# Designing a two-helix binder for a helical, arginine-rich face of carboxymuconolactone decarboxylase

The target is carboxymuconolactone decarboxylase from Deinococcus, possibly a single domain of it. The chosen site is a difficult mixture: greasy and aromatic side chains lie close to arginines and acids. A binder must cover the nonpolar parts without stranding charge, and must place its own charges opposite the right partners. All structures and binding effects described here were computed; none was measured in a laboratory.

Target sequence: MTDTPNARHTIFGDQHDRILERLARLDPDLATYIRDFAYDTIYDRPGLDLKTKELIACALLTSLGSPPELRTHLRGARRAGATDQDIRETLLLCIPYLGFPRVVAALAHLQDMTE

Starting binder, 67 residues: SMTPAQQATDIQFLSQMYMIALRLIDYDVRAEQFAGSEKGERAAELFEETLEEMKELVKEYKAFLAQ

The two are predicted to dock like this:
Amino acid sequence: MTDTPNARHTIFGDQHDRILERLARLDPDLATYIRDFAYDTIYDRPGLDLKTKELIACALLTSLGSPPELRTHLRGARRAGATDQDIRETLLLCIPYLGFPRVVAALAHLQDMTE
Amino acid sequence: SMTPAQQATDIQFLSQMYMIALRLIDYDVRAEQFAGSEKGERAAELFEETLEEMKELVKEYKAFLAQ
């Protein structure tokens, strides 16, 4: 069976094994709770491709004030095949709804992680 | 089985755990990216603080499940 990147591996990236191991040492059931809820129930649904889901997540986190979690999804969007232009256009679309300052904060995250 | 109210509480716990996990990933990436600098040390501190937040949330969640 050829493994297609799933949402968990795309979002966690190079940190996949290390973070899951740290969470398992904290509590052996914790990785399962997160995996089953977020990834098996929602992210693995077939209706939208992972790139689209990641771009939506980026827009939602921008609306929440661009917390550190936004960078995790910006990286995940790239891994799911979004170009930097795709991500930039997604964030710019938020301006009519969120205003310039909130979107500028999100674009700053994108520039920071590119460096 | 859970009542609708219990299901809503369950989802709230799981959503919080998910969001904290996303923060842990970011702080871990930054601690490595900026290792050896003050920025990297701050990211590592935030990682450990966030891990303690997760530890308390898991404890509360398991208490909820045991009801």
């Amino acid at each position: 069976m050829t493994d297609t990147p799933n949402a968990r591996h795309t979002i966690f990236g190079d940190q996949h094994d290390r973070i899951l191991e740290r969470l398992a040492r904290l509590d052996p059931d914790l990785a399962t709770y997160i995996r089953d809820f977020a990834y098996d129930t929602i992210y693995d649904r077939p209706g939208l491709d992972l790139k689209t889901k990641e771009l939506i997540a980026c827009a939602l986190l921008t609306s929440l004030g661009s917390p550190p979690e936004l960078r995790t999804h910006l990286r995940g969007a790239r891994r799911a095949g979004a170009t930097d232009q795709d991500i930039r256009e997604t964030l710019l679309l938020c301006i009519p709804y969120l205003g310039f300052p909130r979107v500028v904060a999100a674009l700053a995250h994108l520039q920071d992680m590119t460096e | 089985s859970m009542t609708p109210a219990q299901q809503a509480t369950d989802i709230q716990f799981l959503s919080q755990m998910y969001m904290i996990a996303l923060r842990l990933i970011d702080y871990d990436v930054r601690a490595e990216q900026f290792a050896g600098s003050e920025k990297g040390e701050r990211a590592a501190e935030l990682f450990e603080e966030t891990l303690e937040e997760m530890k308390e949330l898991v404890k509360e969640y398991k208490a909820f499940l045991a009801q």

In the starting model, two binder helices lay on the target. Helix 1 ran across target F37 and Y33, then past E69, T72 and the arginines R71 and R75. Helix 2 covered target L26 and L30, with binder K62 near the acids D27 and D29. Each round below changed the parent sequence, meaning the best design so far.

## 1. L22A

The substitution was L22A, in the middle of helix 1. Predicted affinity rose, and A22 entered the parent sequence. L22 had touched target E69, T72 and H73, and its backbone hydrogen-bonded to T72. A22 kept the backbone bond and the T72 contact but gave up the other two. A smaller side chain probably suits this partly polar spot better than a bulky nonpolar one.

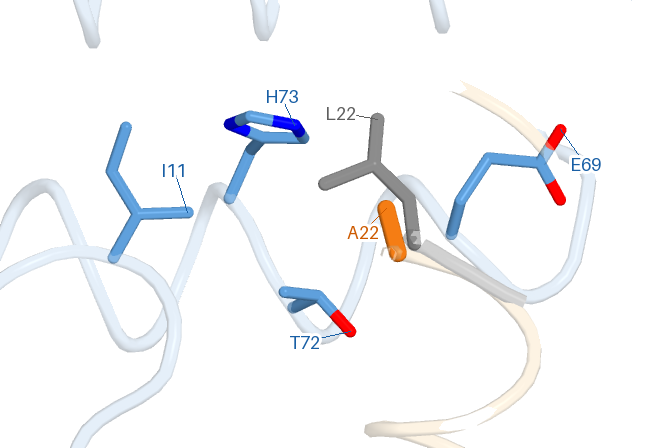
L22A on the binder, with the old side chain in gray, the new one in orange and target residues I11, E69, T72 and H73 in blue. Throughout, dashed lines are the polar contacts of just the one model drawn; the discussion ignores those that don't recur across predictions.

## 2. A22E + I25M + V29A

This round combined A22E, I25M and V29A, all on helix 1. Predicted affinity fell by a large margin, so the parent sequence stood. A22 had sat against target T72, I25 against F12, Q15, I19 and T72, and V29 against Q15 and R75. The model gave no reliable placement for the variant, so its new contacts cannot be read. One likely problem is E22, which would bring negative charge near the target's acidic E69.

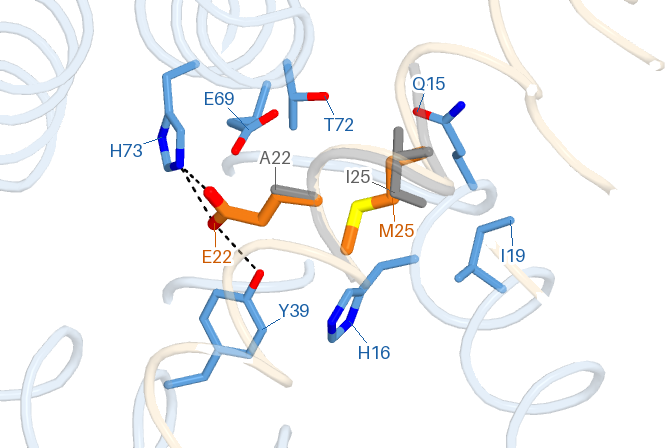
A22E and I25M on the binder, with target residues Q15, H16, I19, Y39, E69, T72 and H73.

## 3. D26Q + Y61F

D26Q on helix 1 was paired with Y61F on helix 2. The predicted affinity dropped sharply, and neither substitution was kept. D26 had formed salt bridges with target R71 and R75, and Y61 had rested on target Y33. No dependable bound model emerged. Glutamine is neutral and cannot replace aspartate's charge pairing with the arginines, which may account for part of the loss; the share due to Y61F is unknown.

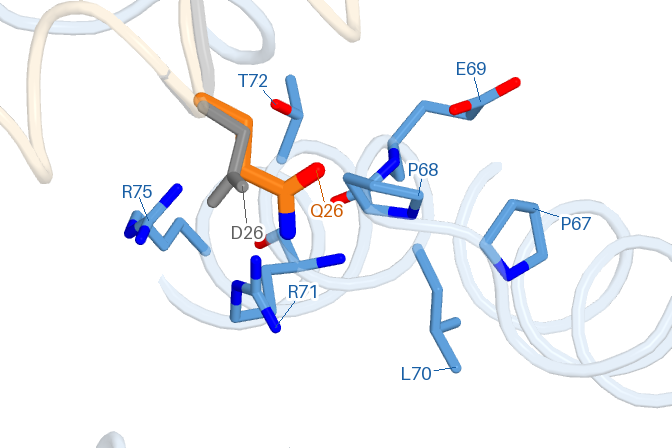
D26Q laid onto the earlier design's pose, with target residues P67, P68, E69, L70, R71, T72 and R75.

## 4. L24R + E48M

The substitutions were L24R on helix 1 and E48M on helix 2. Again predicted affinity fell far, leaving the parent sequence unchanged. L24 had only grazed target I19 and L23, while E48 had made a salt bridge with target R22. The variant's bound arrangement was too uncertain to interpret. Methionine has no charge to offer R22, a plausible contributor, though the two changes were not tested apart.

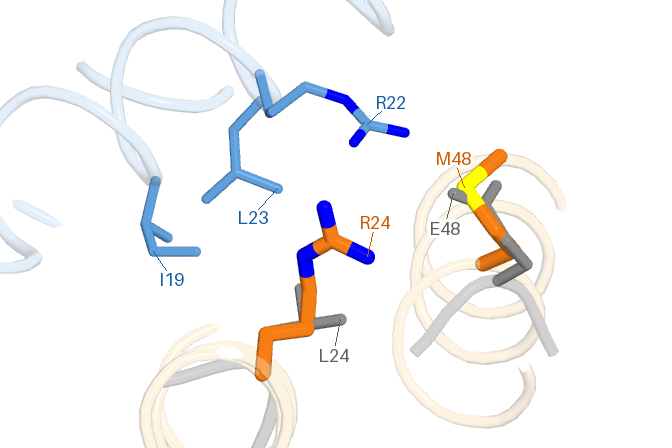
L24R and E48M laid onto the earlier design's pose, with target residues I19, R22 and L23.

## 5. L14M + V58H

Here L14M on helix 1 joined V58H on helix 2. Predicted affinity was essentially unchanged, and the parent sequence was retained. M14 still covered target Y33 and F37, as L14 had. H58 kept its contacts with D27 and L30 but lost the one with Y33. Leucine and methionine are both sizeable and nonpolar, which probably explains why the contacts at position 14 survived.

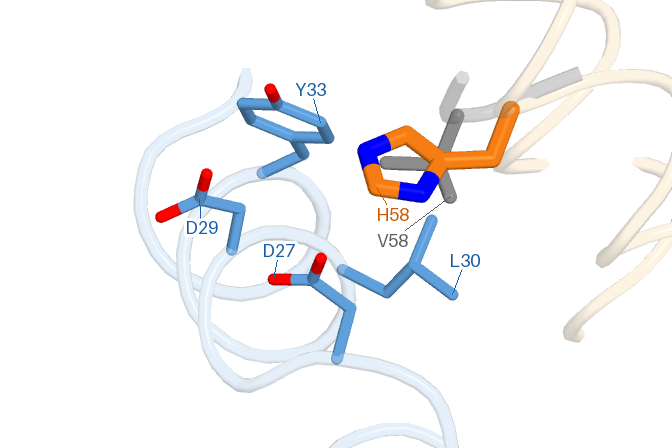
V58H on the binder, with target residues D27, D29, L30 and Y33.

## 6. L14V + S15V + Y61L

L14V and S15V changed helix 1, and Y61L changed helix 2. The result was a steep fall in predicted affinity; none of the three was carried forward. L14 had covered target Y33 and F37, S15 had brushed F37, and Y61 had rested on Y33. None of the replacements held a lasting contact with the target, and nearby I11 also lost F37. Valine is shorter than leucine, so it may reach this aromatic pair less well.

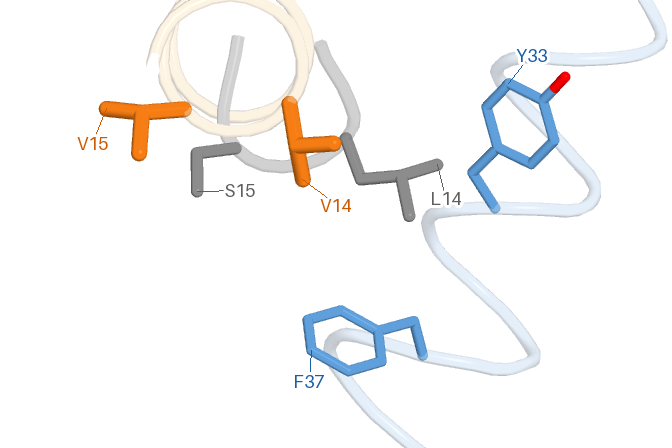
L14V and S15V on the binder, with target residues Y33 and F37.

## 7. L24I + D26E + Y27I

Three neighbors on helix 1 changed: L24I, D26E and Y27I. Predicted affinity went down heavily, and the parent sequence remained in place. E26 preserved the salt bridges to target R71 and R75, but the backbone hydrogen bond to T72 disappeared. I27 lost the contact Y27 had made with P68, and I24 held nothing steadily. Keeping the negative charge was evidently not enough; the longer glutamate may have disturbed the local fit.

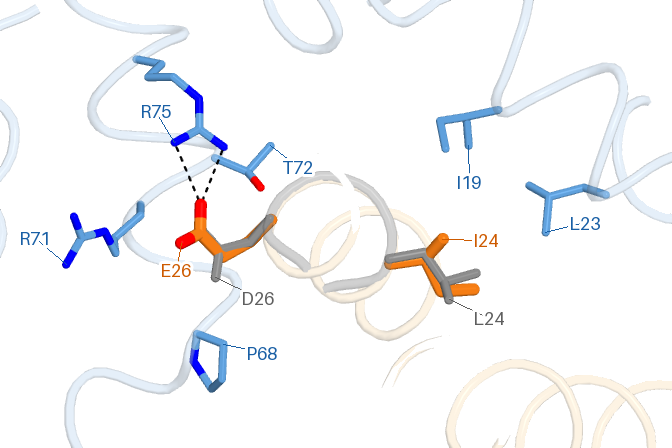
L24I and D26E on the binder, with target residues I19, L23, P68, R71, T72 and R75.

## 8. L24M + R30Q + K62Y

L24M and R30Q on helix 1 were combined with K62Y on helix 2. Predicted affinity suffered a large loss, so all three were dropped. R30 had lain close to target R71, a like charge, while K62 had bridged to target D27 and D29. The variant could not be placed with confidence. Tyrosine lacks lysine's positive charge for those two acids, and that may have outweighed any relief from removing R30.

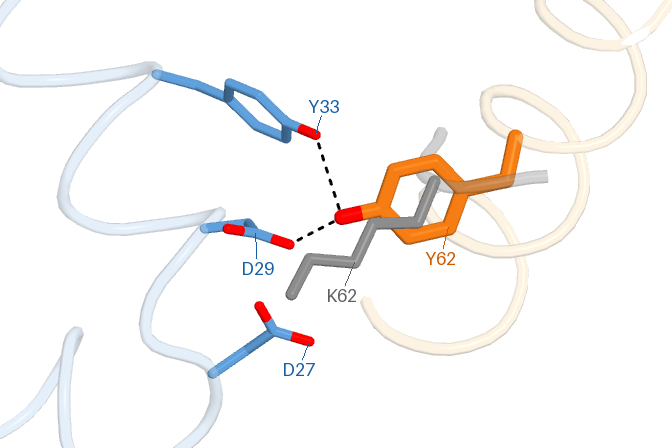
K62Y on the binder, with target residues D27, D29 and Y33.

## 9. L14K + A22T + D28A

The substitutions were L14K, A22T and D28A, all on helix 1. Predicted affinity declined, plainly but less drastically than in the preceding round, and the parent sequence was kept. K14 retained target F37 but lost Y33. T22 kept its backbone bond to T72 and added contact with E69. A28 no longer had the salt bridge D28 had made with R18. That lost charge pair is a reasonable suspect, although the three effects cannot be separated.

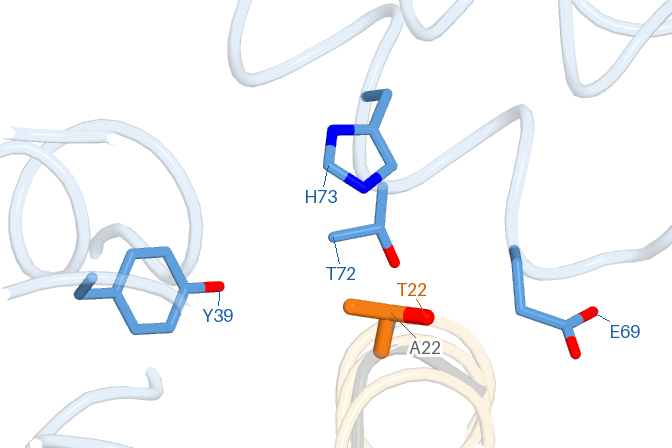
A22T on the binder, with target residues Y39, E69, T72 and H73.

## 10. Y18H + I25M

Y18H and I25M, both on helix 1, were tested together. Predicted affinity improved, and both joined the parent sequence. H18 kept target A38 and Y39 but gave up Y18's contacts with Y43 and H73. M25 kept F12, Q15 and I19, exchanged T72 for H16, and gained a backbone hydrogen bond to Q15. Methionine's long, flexible side chain may suit this mixed pocket, but the pair cannot be credited individually.

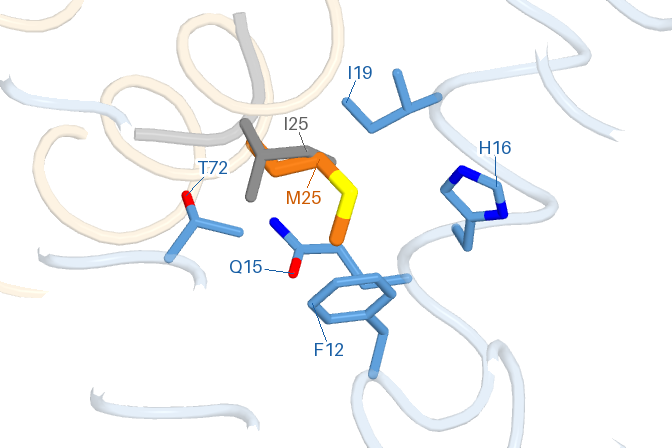
I25M on the binder, with target residues F12, Q15, H16, I19 and T72.

## 11. I11T + V29A

I11T and V29A altered two positions on helix 1. Predicted affinity fell, and the parent sequence was left alone. Both new residues kept their predecessors' contacts: T11 with target F37 and A29 with R75. Elsewhere, V58 lost Y33, while D28 and E48 gained salt bridges with R18 and R22. The smaller nonpolar surface of A29 may matter, but the contacts do not settle the cause.

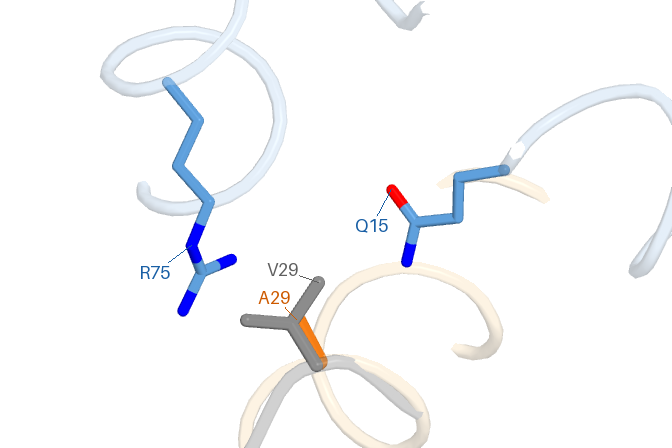
V29A on the binder, with target residues Q15 and R75.

## 12. I11T + R23K + V29A

This round repeated I11T and V29A and added R23K, also on helix 1. Predicted affinity held about level with the parent sequence, which therefore stayed. K23 still touched target P68 and E69, but without R23's salt bridge to E69. T11 and A29 again kept F37 and R75. Compared with the previous round, R23K did no evident harm here; the contacts do not show why.

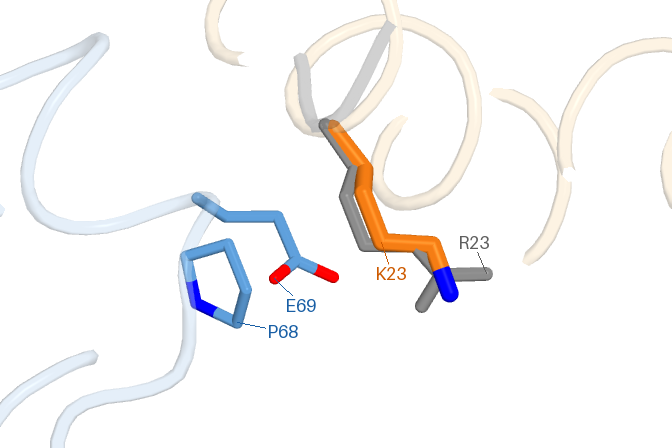
R23K on the binder, with target residues P68 and E69.

## 13. I11T + A21V + K55E

I11T and A21V on helix 1 accompanied K55E on helix 2. Predicted affinity increased, and all three entered the parent sequence. Each new residue kept its old contact: T11 with target F37, V21 with I34, and E55 with L26. D28 regained its salt bridge with R18, while R30 and K39 lost theirs with D112. Valine offers more nonpolar surface to I34 than alanine, a possible contributor to the shared gain.

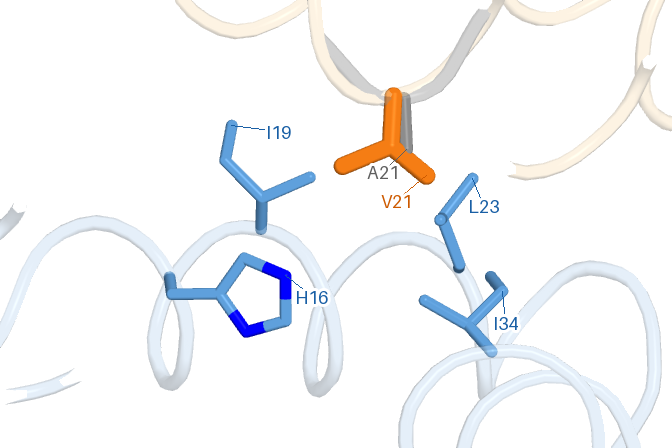
A21V on the binder, with target residues H16, I19, L23 and I34.

## 14. M19P + A22I

M19P and A22I both fell within helix 1. Predicted affinity collapsed relative to the parent sequence, which was not changed. M19 had covered target L61 and E69; P19 held neither. I22 lost E69, T72 and the backbone hydrogen bond, touching F12 instead. Proline fits poorly inside a helix, so a disturbed helix 1 is a likely cause, with the bulkier I22 perhaps adding to it.

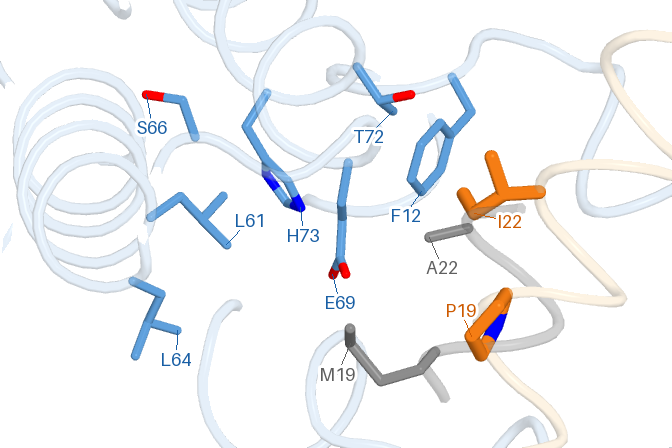
M19P and A22I on the binder, with target residues F12, L61, L64, S66, E69, T72 and H73.

## 15. V29L + M54R + K62N

V29L on helix 1 came with M54R and K62N on helix 2. Predicted affinity was much lower, and the parent sequence persisted. V29 had touched target R75, M54 had covered L23, L26 and L30, and K62 had bridged to D27 and D29. No trustworthy arrangement was found for the variant. Placing a charged arginine among three leucines is an unfavorable exchange and may explain some of the damage.

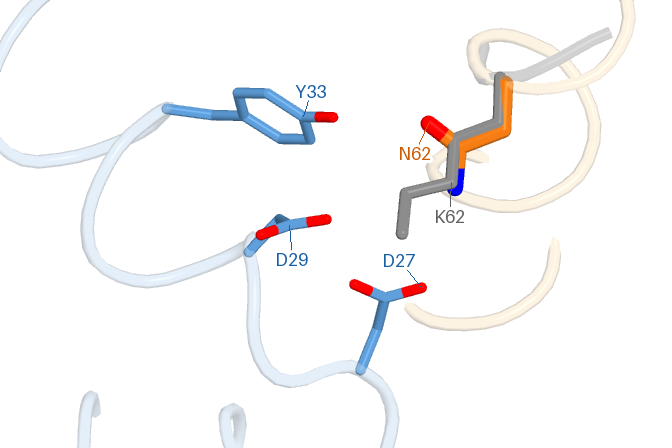
K62N laid onto the earlier design's pose, with target residues D27, D29 and Y33.

## 16. A22V + M25V + K62R

The substitutions were A22V and M25V on helix 1 and K62R on helix 2. Predicted affinity fell greatly, and none was adopted. V22 kept its contacts with target E69 and T72, including the backbone bond. V25 lost Q15 and its backbone bond there, and R62 kept the D27 salt bridge but lost D29. Valine's shorter side chain may fill the space around position 25 less well than methionine's.

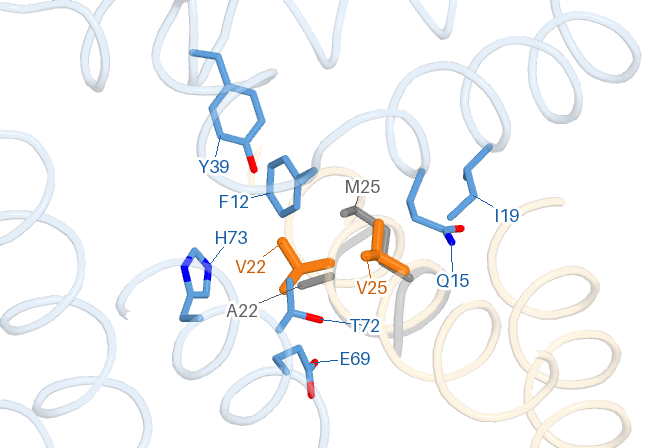
A22V and M25V on the binder, with target residues F12, Q15, I19, Y39, E69, T72 and H73.

## The best design and what this target wants

The best design was the parent sequence established in round 13. It carries I11T, Y18H, A21V, L22A, I25M and K55E, and its predicted affinity was far above that of the starting binder.

Final binder: SMTPAQQATDTQFLSQMHMIVARLMDYDVRAEQFAGSEKGERAAELFEETLEEMEELVKEYKAFLAQ

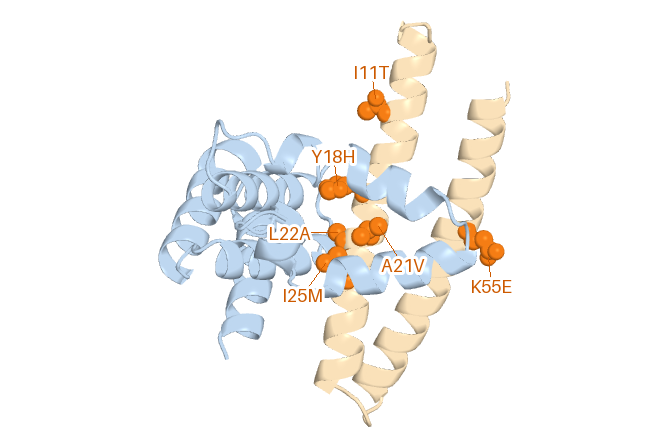
The whole final complex, with the target in pale blue, the binder in pale orange and the side chains that differ from the start as orange spheres.

The predictions favor a small residue at binder position 22, beside target E69 and T72. Alanine alone improved on leucine, while every round with glutamate, threonine, isoleucine or valine there did worse, always alongside other changes. Position 25 appears to suit methionine near F12, Q15 and H16, although its gain was shared with Y18H.

Along target Y33 and F37, a sizeable nonpolar residue at position 14 looks safest: leucine and methionine held both contacts, whereas valine and lysine appeared in losing groups. Threonine at 11 is acceptable, since it belonged to an improved design. On helix 2, M54 should stay nonpolar against L23, L26 and L30.

Charge needs equal care. D26 faces R71 and R75, and K62 faces D27 and D29. Every group that altered either one lost heavily, even when the charge was preserved, so aspartate and lysine are the cautious choices. The R23 salt bridge with E69 seems less critical, as lysine was tolerated.

The predictions advise against proline within helix 1, acid at position 22 and arginine in the leucine patch. Because most of these substitutions were tested in groups, they are best treated as strong suspects, not proven causes.